# Substitutions in an antibody Fv directed at a bleomycin resistance protein

The target was the bleomycin resistance protein from Pseudomonadota.

Target sequence: MPTVPSRSIAQTVAFYRRLGFVGDAHPHDAGYAILQRGDVELHFFAHPNLDPAACYAGCYIRVGDADALHAAMNVATLPALGIPRLDPVGDKPWGMREFAIVDESGNLIRIGQVIASG

Starting Fv, numbered sequentially along each chain: VH: QVQLVQSGAEVKKPGSSVKVSCKASGGYFELHRFSWVRQAPGQGLEYLGEVSLLLERTNYNKKFKGRVTITADKSTSTAYMELSSLRSEDTAVYYCARKGDYDDYPGDYKEYWGQGTMVTVSS VL: DVVMTQSPLSLPVTLGQPASISCRSSQSFNKYAAYMFLNWFQQRPGQSPRRLIYKLSNLDSGVPDRFSGSGSGTDFTLKISRVEAEDVGVYYCMQHDSSPPTFGQGTKLEIK

Folding the sequences together gives this model.
């Protein structure tokens, strides 16, 4: 269960909804949110004093088709640099075809699919 | 098997600078954060800063206010820490560490530490 | 900066007996932050530090299961269920919730 900090639950919900996630703050804990997009599920907890530049929280999510998901998220036209951003999809030397989201809280959400080695 | 091998011990005069290297072998250099921590003789551990090539970030402990510069060179798989305007209280062992922050990352997520580099500032 | 205060600073233990090391933070972590940002380290005599526990309670790879971590709020604990000779060294808690990351002052574990 990937759980990462959020400087603002409301802002985080809005950010991920731009990327096609659905969900909201937990009905019984406004400091917690659950967001889902297909098989990708992310949980967030409130951390209002978080400095996005110093945040090294994140997770890795395996998907069946990293290119299709990246293309769908890319319609939000996030920046390619800074915080927040959407990184390009590509083959990595560690055997994954992956891209990353850096969200407004500074979390690194890596999304990838296994590259067949041979 | 990941290894971090640091440059050798240094003796420096006050006011000069030192640059310590940390060469990583094994693993995927650009995947990880590299942190620098020091330990004065008989004392505890103190964070200096870190670099992440993947996140394209550097962070510094403000206590050192511009005296510390941390860089990395992926072509040589080497991280560097430079401390300028040295003082006698900077005498310490300086460690690099490759951070392992994620449970589900591809490959080895273990945290590794270099052997340490003694920097002596004689006053 | 967040101050991490360890007790005891010196911990003599008989082989095979349990050991417990406390770490208290100067700021309260919310119920989720400690499980993301609190680590424990071991430094054996003459060696570099080694991470034992990350995210409050997760054992690092290769760390024996006689080690465990717990806590909430301001109070955190490292436990060793049965101390072995190889456990001699200095133990540090560390927070990286607030910048800069800060370590406790260390607890020296010795076999008596």
């Amino acid at each position: 269960m990937p759980t990462v900090p959020s400087r603002s639950i409301a802002q985080t919900v809005a950010f991920y909804r731009r990327l096609g996630f659905v969900g909201d703050a937990h009905p019984h804990d406004a400091g917690y949110a659950i967001l889902q997009r297909g098989d990708v599920e992310l949980h967030f907890f409130a951390h209002p004093n978080l400095d996005p530049a110093a945040c090294y929280a994140g997770c890795y999510i395996r998907v069946g088709d990293a290119d299709a998901l990246h293309a769908a998220m890319n319609v939000a036209t996030l920046p390619a640099l800074g915080i927040p951003r959407l990184d390009p999809v590509g083959d990595k030397p560690w055997g994954m075809r992956e891209f990353a989201i850096v969200d407004e809280s500074g979390n690194l959400i890596r999304i990838g699919q296994v590259i067949a080695s041979g | 098997q990941v290894q971090l091998v640091q440059s050798g011990a240094e003796v420096k005069k006050p006011g000069s600078s030192v640059k310590v290297s940390c060469k990583a072998s094994g693993g995927y250099f650009e995947l990880h954060r590299f942190s620098w921590v020091r330990q004065a003789p008989g004392q505890g551990l103190e964070y200096l800063g870190e670099v992440s090539l993947l996140l394209e970030r550097t962070n510094y402990n403000k206590k050192f206010k511009g005296r510390v510069t941390i860089t990395a060179d992926k072509s040589t798989s080497t991280a560097y820490m430079e401390l300028s305007s040295l003082r006698s209280e900077d005498t310490a062992v300086y460690y690099c560490a490759r951070k392992g922050d994620y449970d589900d990352y591809p490959g080895d997520y273990k945290e590794y530490w270099g052997q340490g580099t003694m920097v002596t500032v004689s006053s | 900066d967040v101050v991490m205060t360890q007790s005891p600073l010196s911990l003599p233990v008989t082989l095979g007996q349990p050991a417990s090391i406390s770490c208290r933070s100067s700021q309260s972590f919310n119920k989720y932050a400690a499980y993301m940002f609190l680590n424990w380290f071991q430094q054996r005599p003459g060696q570099s530090p080694r991470r034992l526990i990350y995210k409050l309670s997760n054992l690092d790879s290769g760390v024996p299961d006689r080690f465990s971590g717990s806590g909430s709020g301001t109070d955190f604990t490292l436990k060793i269920s049965r101390v072995e000779a190889e456990d001699v060294g200095v133990y540090y808690c560390m927070q990286h919730d607030s910048s800069p990351p800060t370590f406790g002052q260390g607890t020296k574990l010795e076999i008596k």

All structures and binding changes described here were computed rather than measured, with each outcome reflecting how a structure prediction model scored that variant's interface.

1. The first round combined heavy Y28A, heavy N59F and light Y32F, and was predicted to be strongly deleterious. In the starting design, heavy Y28 lay against target P93 and W94, heavy N59 hydrogen-bonded to target Y56 and the A53 backbone, and light Y32 hydrogen-bonded to target D29. Each substitution removed a polar group, but the variant could not be placed reliably, so its contacts were unknown.

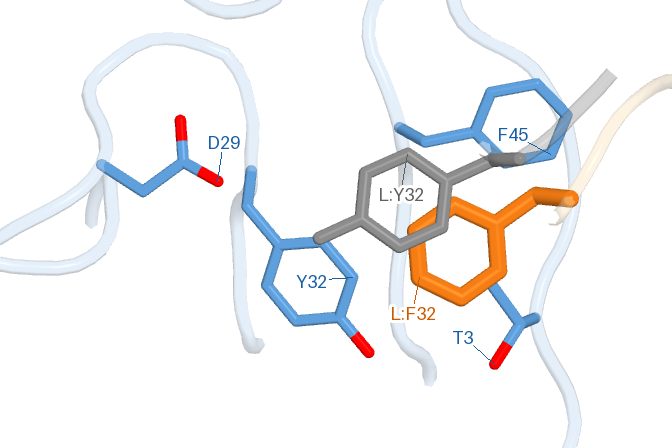
Light Y32F, with the old side chain in gray, the new one in orange, and target T3, D29, Y32 and F45 in blue. Dashes in these pictures mark polar contacts in a single prediction; the text goes by what most predictions agree on, which may be fewer bonds.

2. With heavy L54K and light Y32M, predicted affinity decreased relative to the starting design, still the current lead. Heavy L54 had touched target L108 and R110; lysine kept only L108 and brought a positive charge near target K92. Light M32 rested on target T3 and F45, giving up target Y32 and the hydrogen bond to D29. Either repulsion or the lost tyrosine contacts could have been responsible.

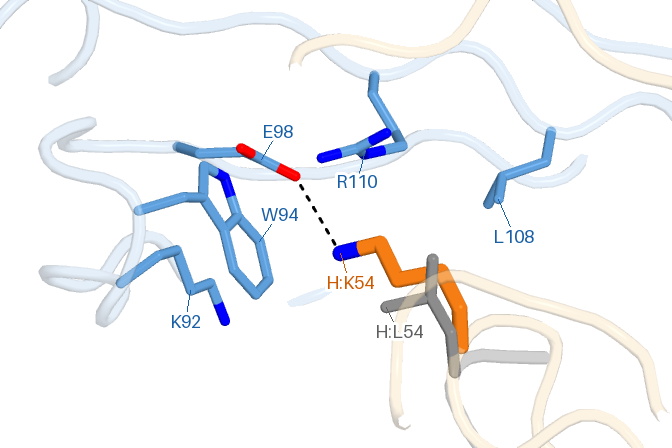
Heavy L54K among target K92, W94, E98, L108 and R110.

3. Heavy Y28L with light M36L came out behind in the prediction. Heavy L28 still reached target W94 but neither touched P93 nor bonded to its backbone, and heavy N59 lost its bond to target A53. Light L36 met target F45 as methionine had, which made the heavy substitution the likelier cause.

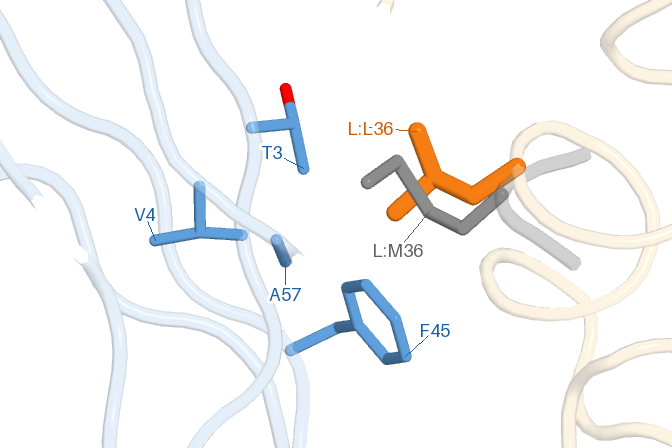
Light M36L beside target T3, V4, F45 and A57.

4. When heavy Y28P was paired with light S99T, the modelled interface deteriorated sharply. Proline removed the aromatic ring that had lain on target P93 and W94 and may have distorted CDR-H1, whereas light S99 had only grazed target A54. No dependable complex emerged to test this interpretation.

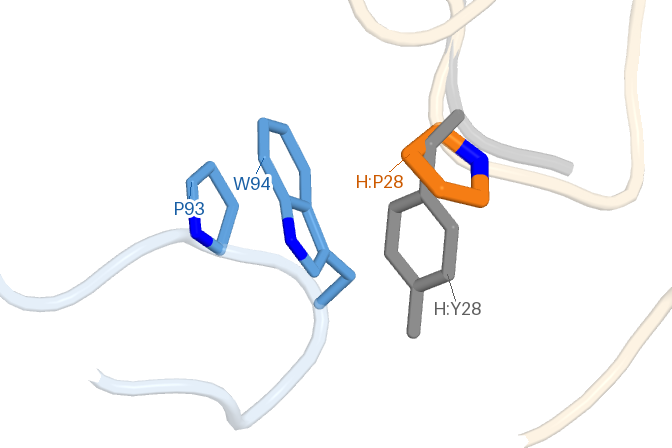
Heavy Y28P next to target P93 and W94.

5. A variant carrying heavy Y28D, heavy L54I and light Y35L was far inferior by the score. Its position on the target was uncertain, leaving only the old contacts as evidence. A short, charged aspartate probably suited the rings of target P93 and W94 poorly, and isoleucine's branching may have fitted less well at target L108 and R110. Light Y35 had made no persistent contact.

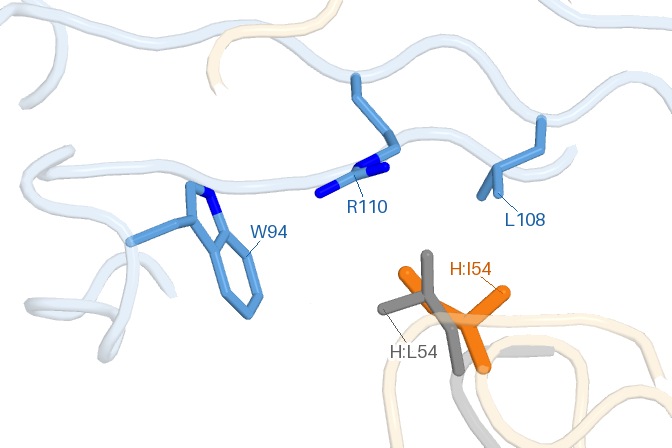
Heavy L54I with target W94, L108 and R110.

6. Heavy D104P, Y105M and P106E, all in CDR-H3, were together predicted to be neutral. Heavy P104 took over the surface of target Y60, W94 and M96 previously covered by heavy P106, while heavy E106 found no steady partner. Heavy M105 lost tyrosine's hydrogen bond to target R110, but the backbone of heavy Y102 supplied another. The loop apparently compensated by rearranging, and the substitutions were not kept.

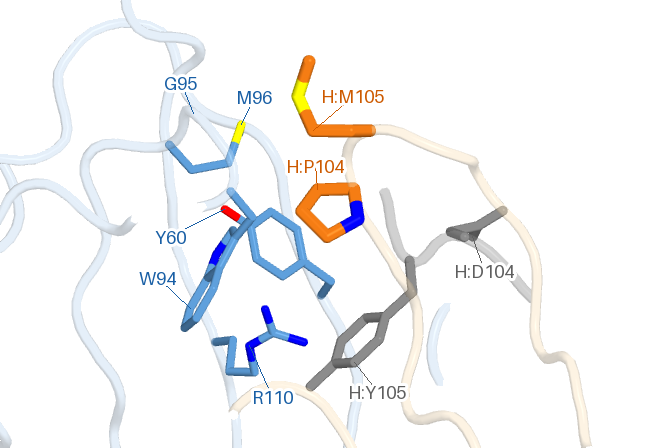
Heavy Y105M and D104P near target Y60, W94, G95, M96 and R110, with the old binder superimposed on the new pose.

7. Predicted affinity fell with heavy N59F and light Y35L. Phenylalanine preserved the contact with target A54 but could not reproduce asparagine's hydrogen bonds to target Y56 and the A53 backbone. Light position 35 stayed out of steady contact, so the missing bonds were the more plausible explanation, despite new packing between light H96 and target Y56.

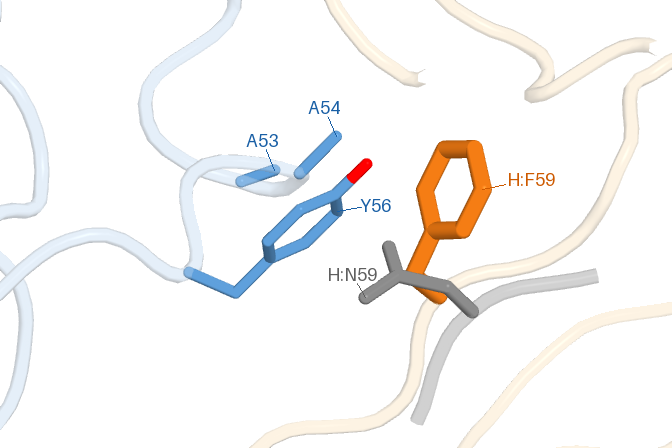
Heavy N59F alongside target A53, A54 and Y56.

8. Heavy D104S and light D97N came out ahead in the prediction, and this variant became the current lead. Light N97 retained a side-chain hydrogen bond to target H47 and added one through its backbone, while light F37 gained contact with the same histidine. Heavy position 104 stayed peripheral, but neighbouring heavy D103 now met target G58 and bonded through its backbone to target R110. Both substitutions removed a negative charge, and their contributions could not be separated.

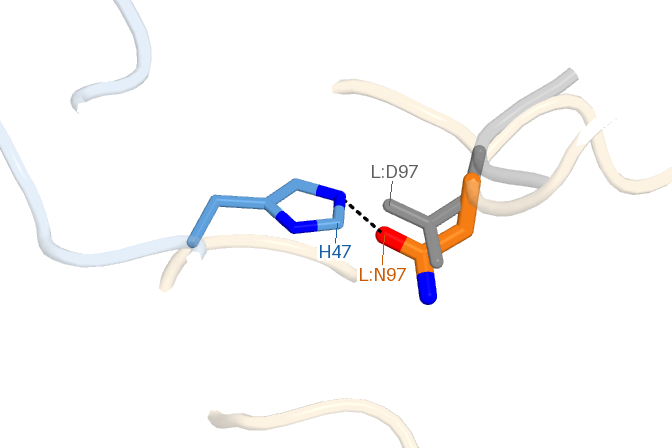
Light D97N at target H47.

9. On adding heavy L31M, S104V and G107F, the modelled interface improved, and all three were carried forward. Heavy M31 lay on target W94 as leucine had. Heavy V104 took over from heavy D103 the contact with target G58 and the backbone bond to R110, while heavy D103 paired backbone to backbone with target Y60. Heavy F107 placed a ring against Y60, where glycine had offered nothing, and heavy Y105 withdrew from it. A closer fit of CDR-H3 along this target strand probably accounted for the gain.

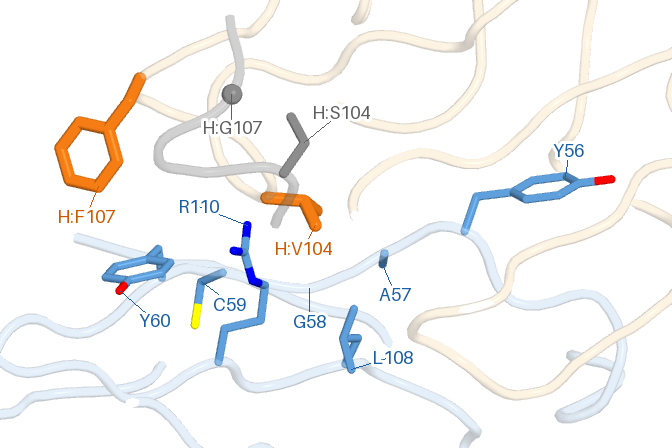
Heavy S104V and G107F near target Y56 to Y60, L108 and R110, with the old binder superimposed on the new pose.

10. The combination of heavy L55F and light S99Y was predicted to be beneficial and entered the current lead. Heavy F55 kept the contact with target L108 and the backbone bond to R85, and also reached target Y56. Light Y99 settled against target A54, which serine had merely brushed. Nearby, heavy E50 regained a hydrogen bond to target Y56, and heavy E56 formed a salt bridge with target R85. Either larger ring, or both, may have filled spare room at the interface.

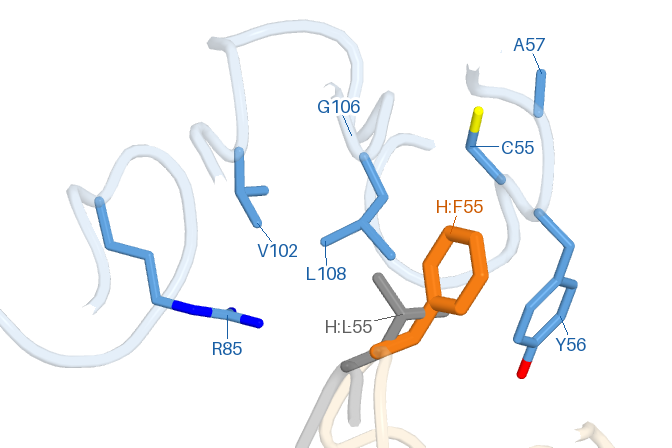
Heavy L55F among target C55, Y56, A57, R85, V102, G106 and L108.

11. Heavy F107Y with light M36I left predicted affinity essentially unchanged, and neither was adopted. Tyrosine stayed on target Y60 and added packing and a hydrogen bond with target R62, while isoleucine maintained the contact with target F45. The contacts did not explain why the extra bond brought no net benefit.

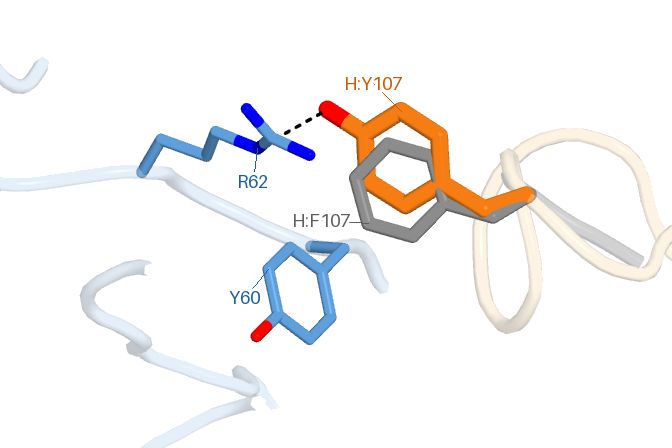
Heavy F107Y beside target Y60 and R62.

12. Heavy F55I and heavy N59F came out far behind the current lead in the prediction. Isoleucine touched target R85 and L108 but no longer Y56, and phenylalanine again forfeited the bonds to target A53 and Y56. The bond from heavy E50 to target Y56 and the salt bridge from heavy E56 to target R85 also disappeared. The size of the decline may have reflected several contacts with target Y56 failing together.

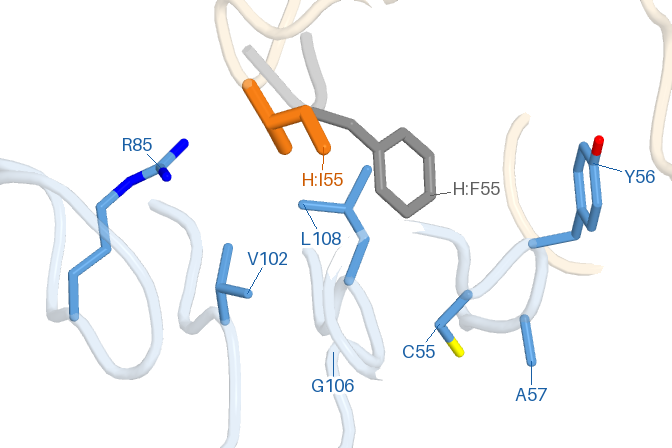
Heavy F55I with neighbouring target residues, including Y56, R85 and L108.

13. The set of heavy F55L, light K31E and light N97E was inferior by the score. Leucine retained phenylalanine's contacts, although heavy E56 lost its salt bridge to target R85. Light E97 still bonded to target H47, but no longer through its backbone. Light E31 lost lysine's marginal contact with target D29, perhaps through repulsion between the acids. No single substitution could be blamed.

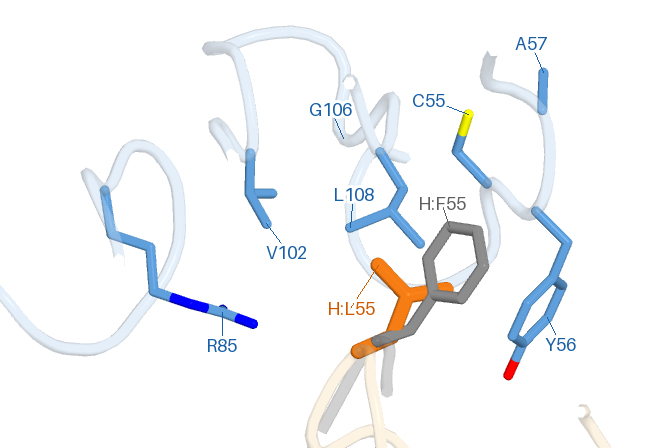
Heavy F55L in the region of target Y56, R85, G106 and L108.

14. Heavy N59L and light A33L were jointly predicted to be deleterious. Heavy L59 lay against target A54 and Y56 without asparagine's hydrogen bonds, and heavy E50 also lost its bond to Y56. Light L33 reached target H47, whereas alanine had skimmed F45, but the bonds from light N30 to the target A46 backbone and from light Y32 to target D29 broke. In both places, nonpolar bulk seemed a poor exchange for hydrogen bonding.

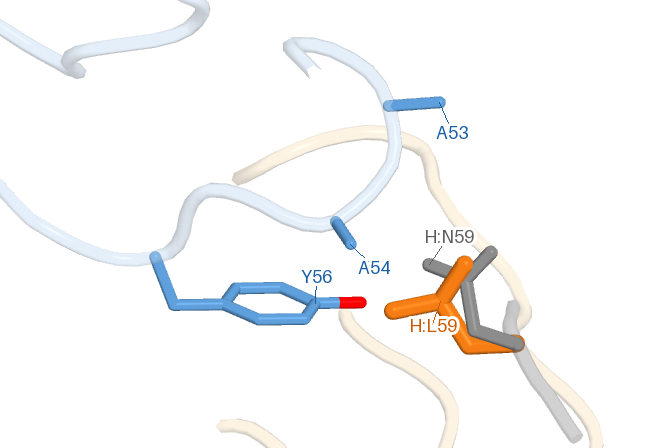
Heavy N59L next to target A53, A54 and Y56.

The best design was that of round 10, far superior to the start by the score. It carried heavy L31M, L55F, D104V and G107F, with light D97N and S99Y.

Final Fv: VH: QVQLVQSGAEVKKPGSSVKVSCKASGGYFEMHRFSWVRQAPGQGLEYLGEVSLLFERTNYNKKFKGRVTITADKSTSTAYMELSSLRSEDTAVYYCARKGDYDVYPFDYKEYWGQGTMVTVSS VL: DVVMTQSPLSLPVTLGQPASISCRSSQSFNKYAAYMFLNWFQQRPGQSPRRLIYKLSNLDSGVPDRFSGSGSGTDFTLKISRVEAEDVGVYYCMQHNSYPPTFGQGTKLEIK

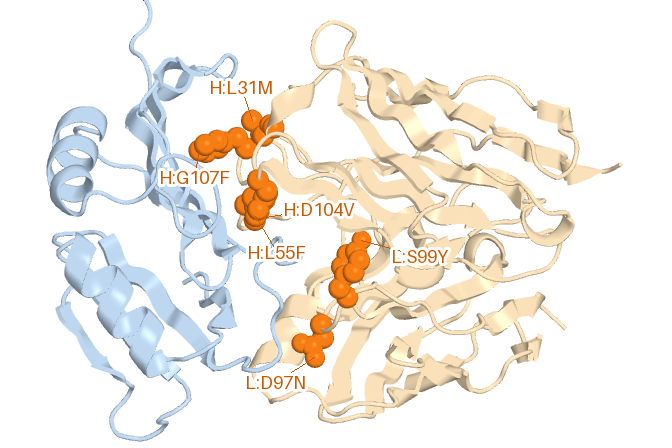
The final complex, with the target in pale blue, the binder in pale orange and side chains that differ from the start as orange spheres.

Overall, the predictions favored surrounding target Y56 with both hydrogen bonds and packing, supplied by asparagine at heavy 59, glutamate at heavy 50 and phenylalanine at heavy 55, with heavy E56 paired with target R85. They favored hydrophobic side chains at heavy 104 and 107 against target G58 and Y60, a neutral amide at light 97 for target H47, and tyrosine at light 99 over target A54. The leading designs always kept heavy Y28 on target P93 and W94, heavy L54 by target L108, and light Y32 by target D29 and F45.

Variants fared worse in the predictions whenever they replaced either of those two original tyrosines, made heavy 59 nonpolar, or put lysine or isoleucine at heavy 54, as did those with isoleucine at heavy 55 or glutamate at light 97. Because substitutions always came in groups, these preferences remained inferences, but together they favored adding packing only where the hydrogen bonding around target Y56 and H47 was preserved.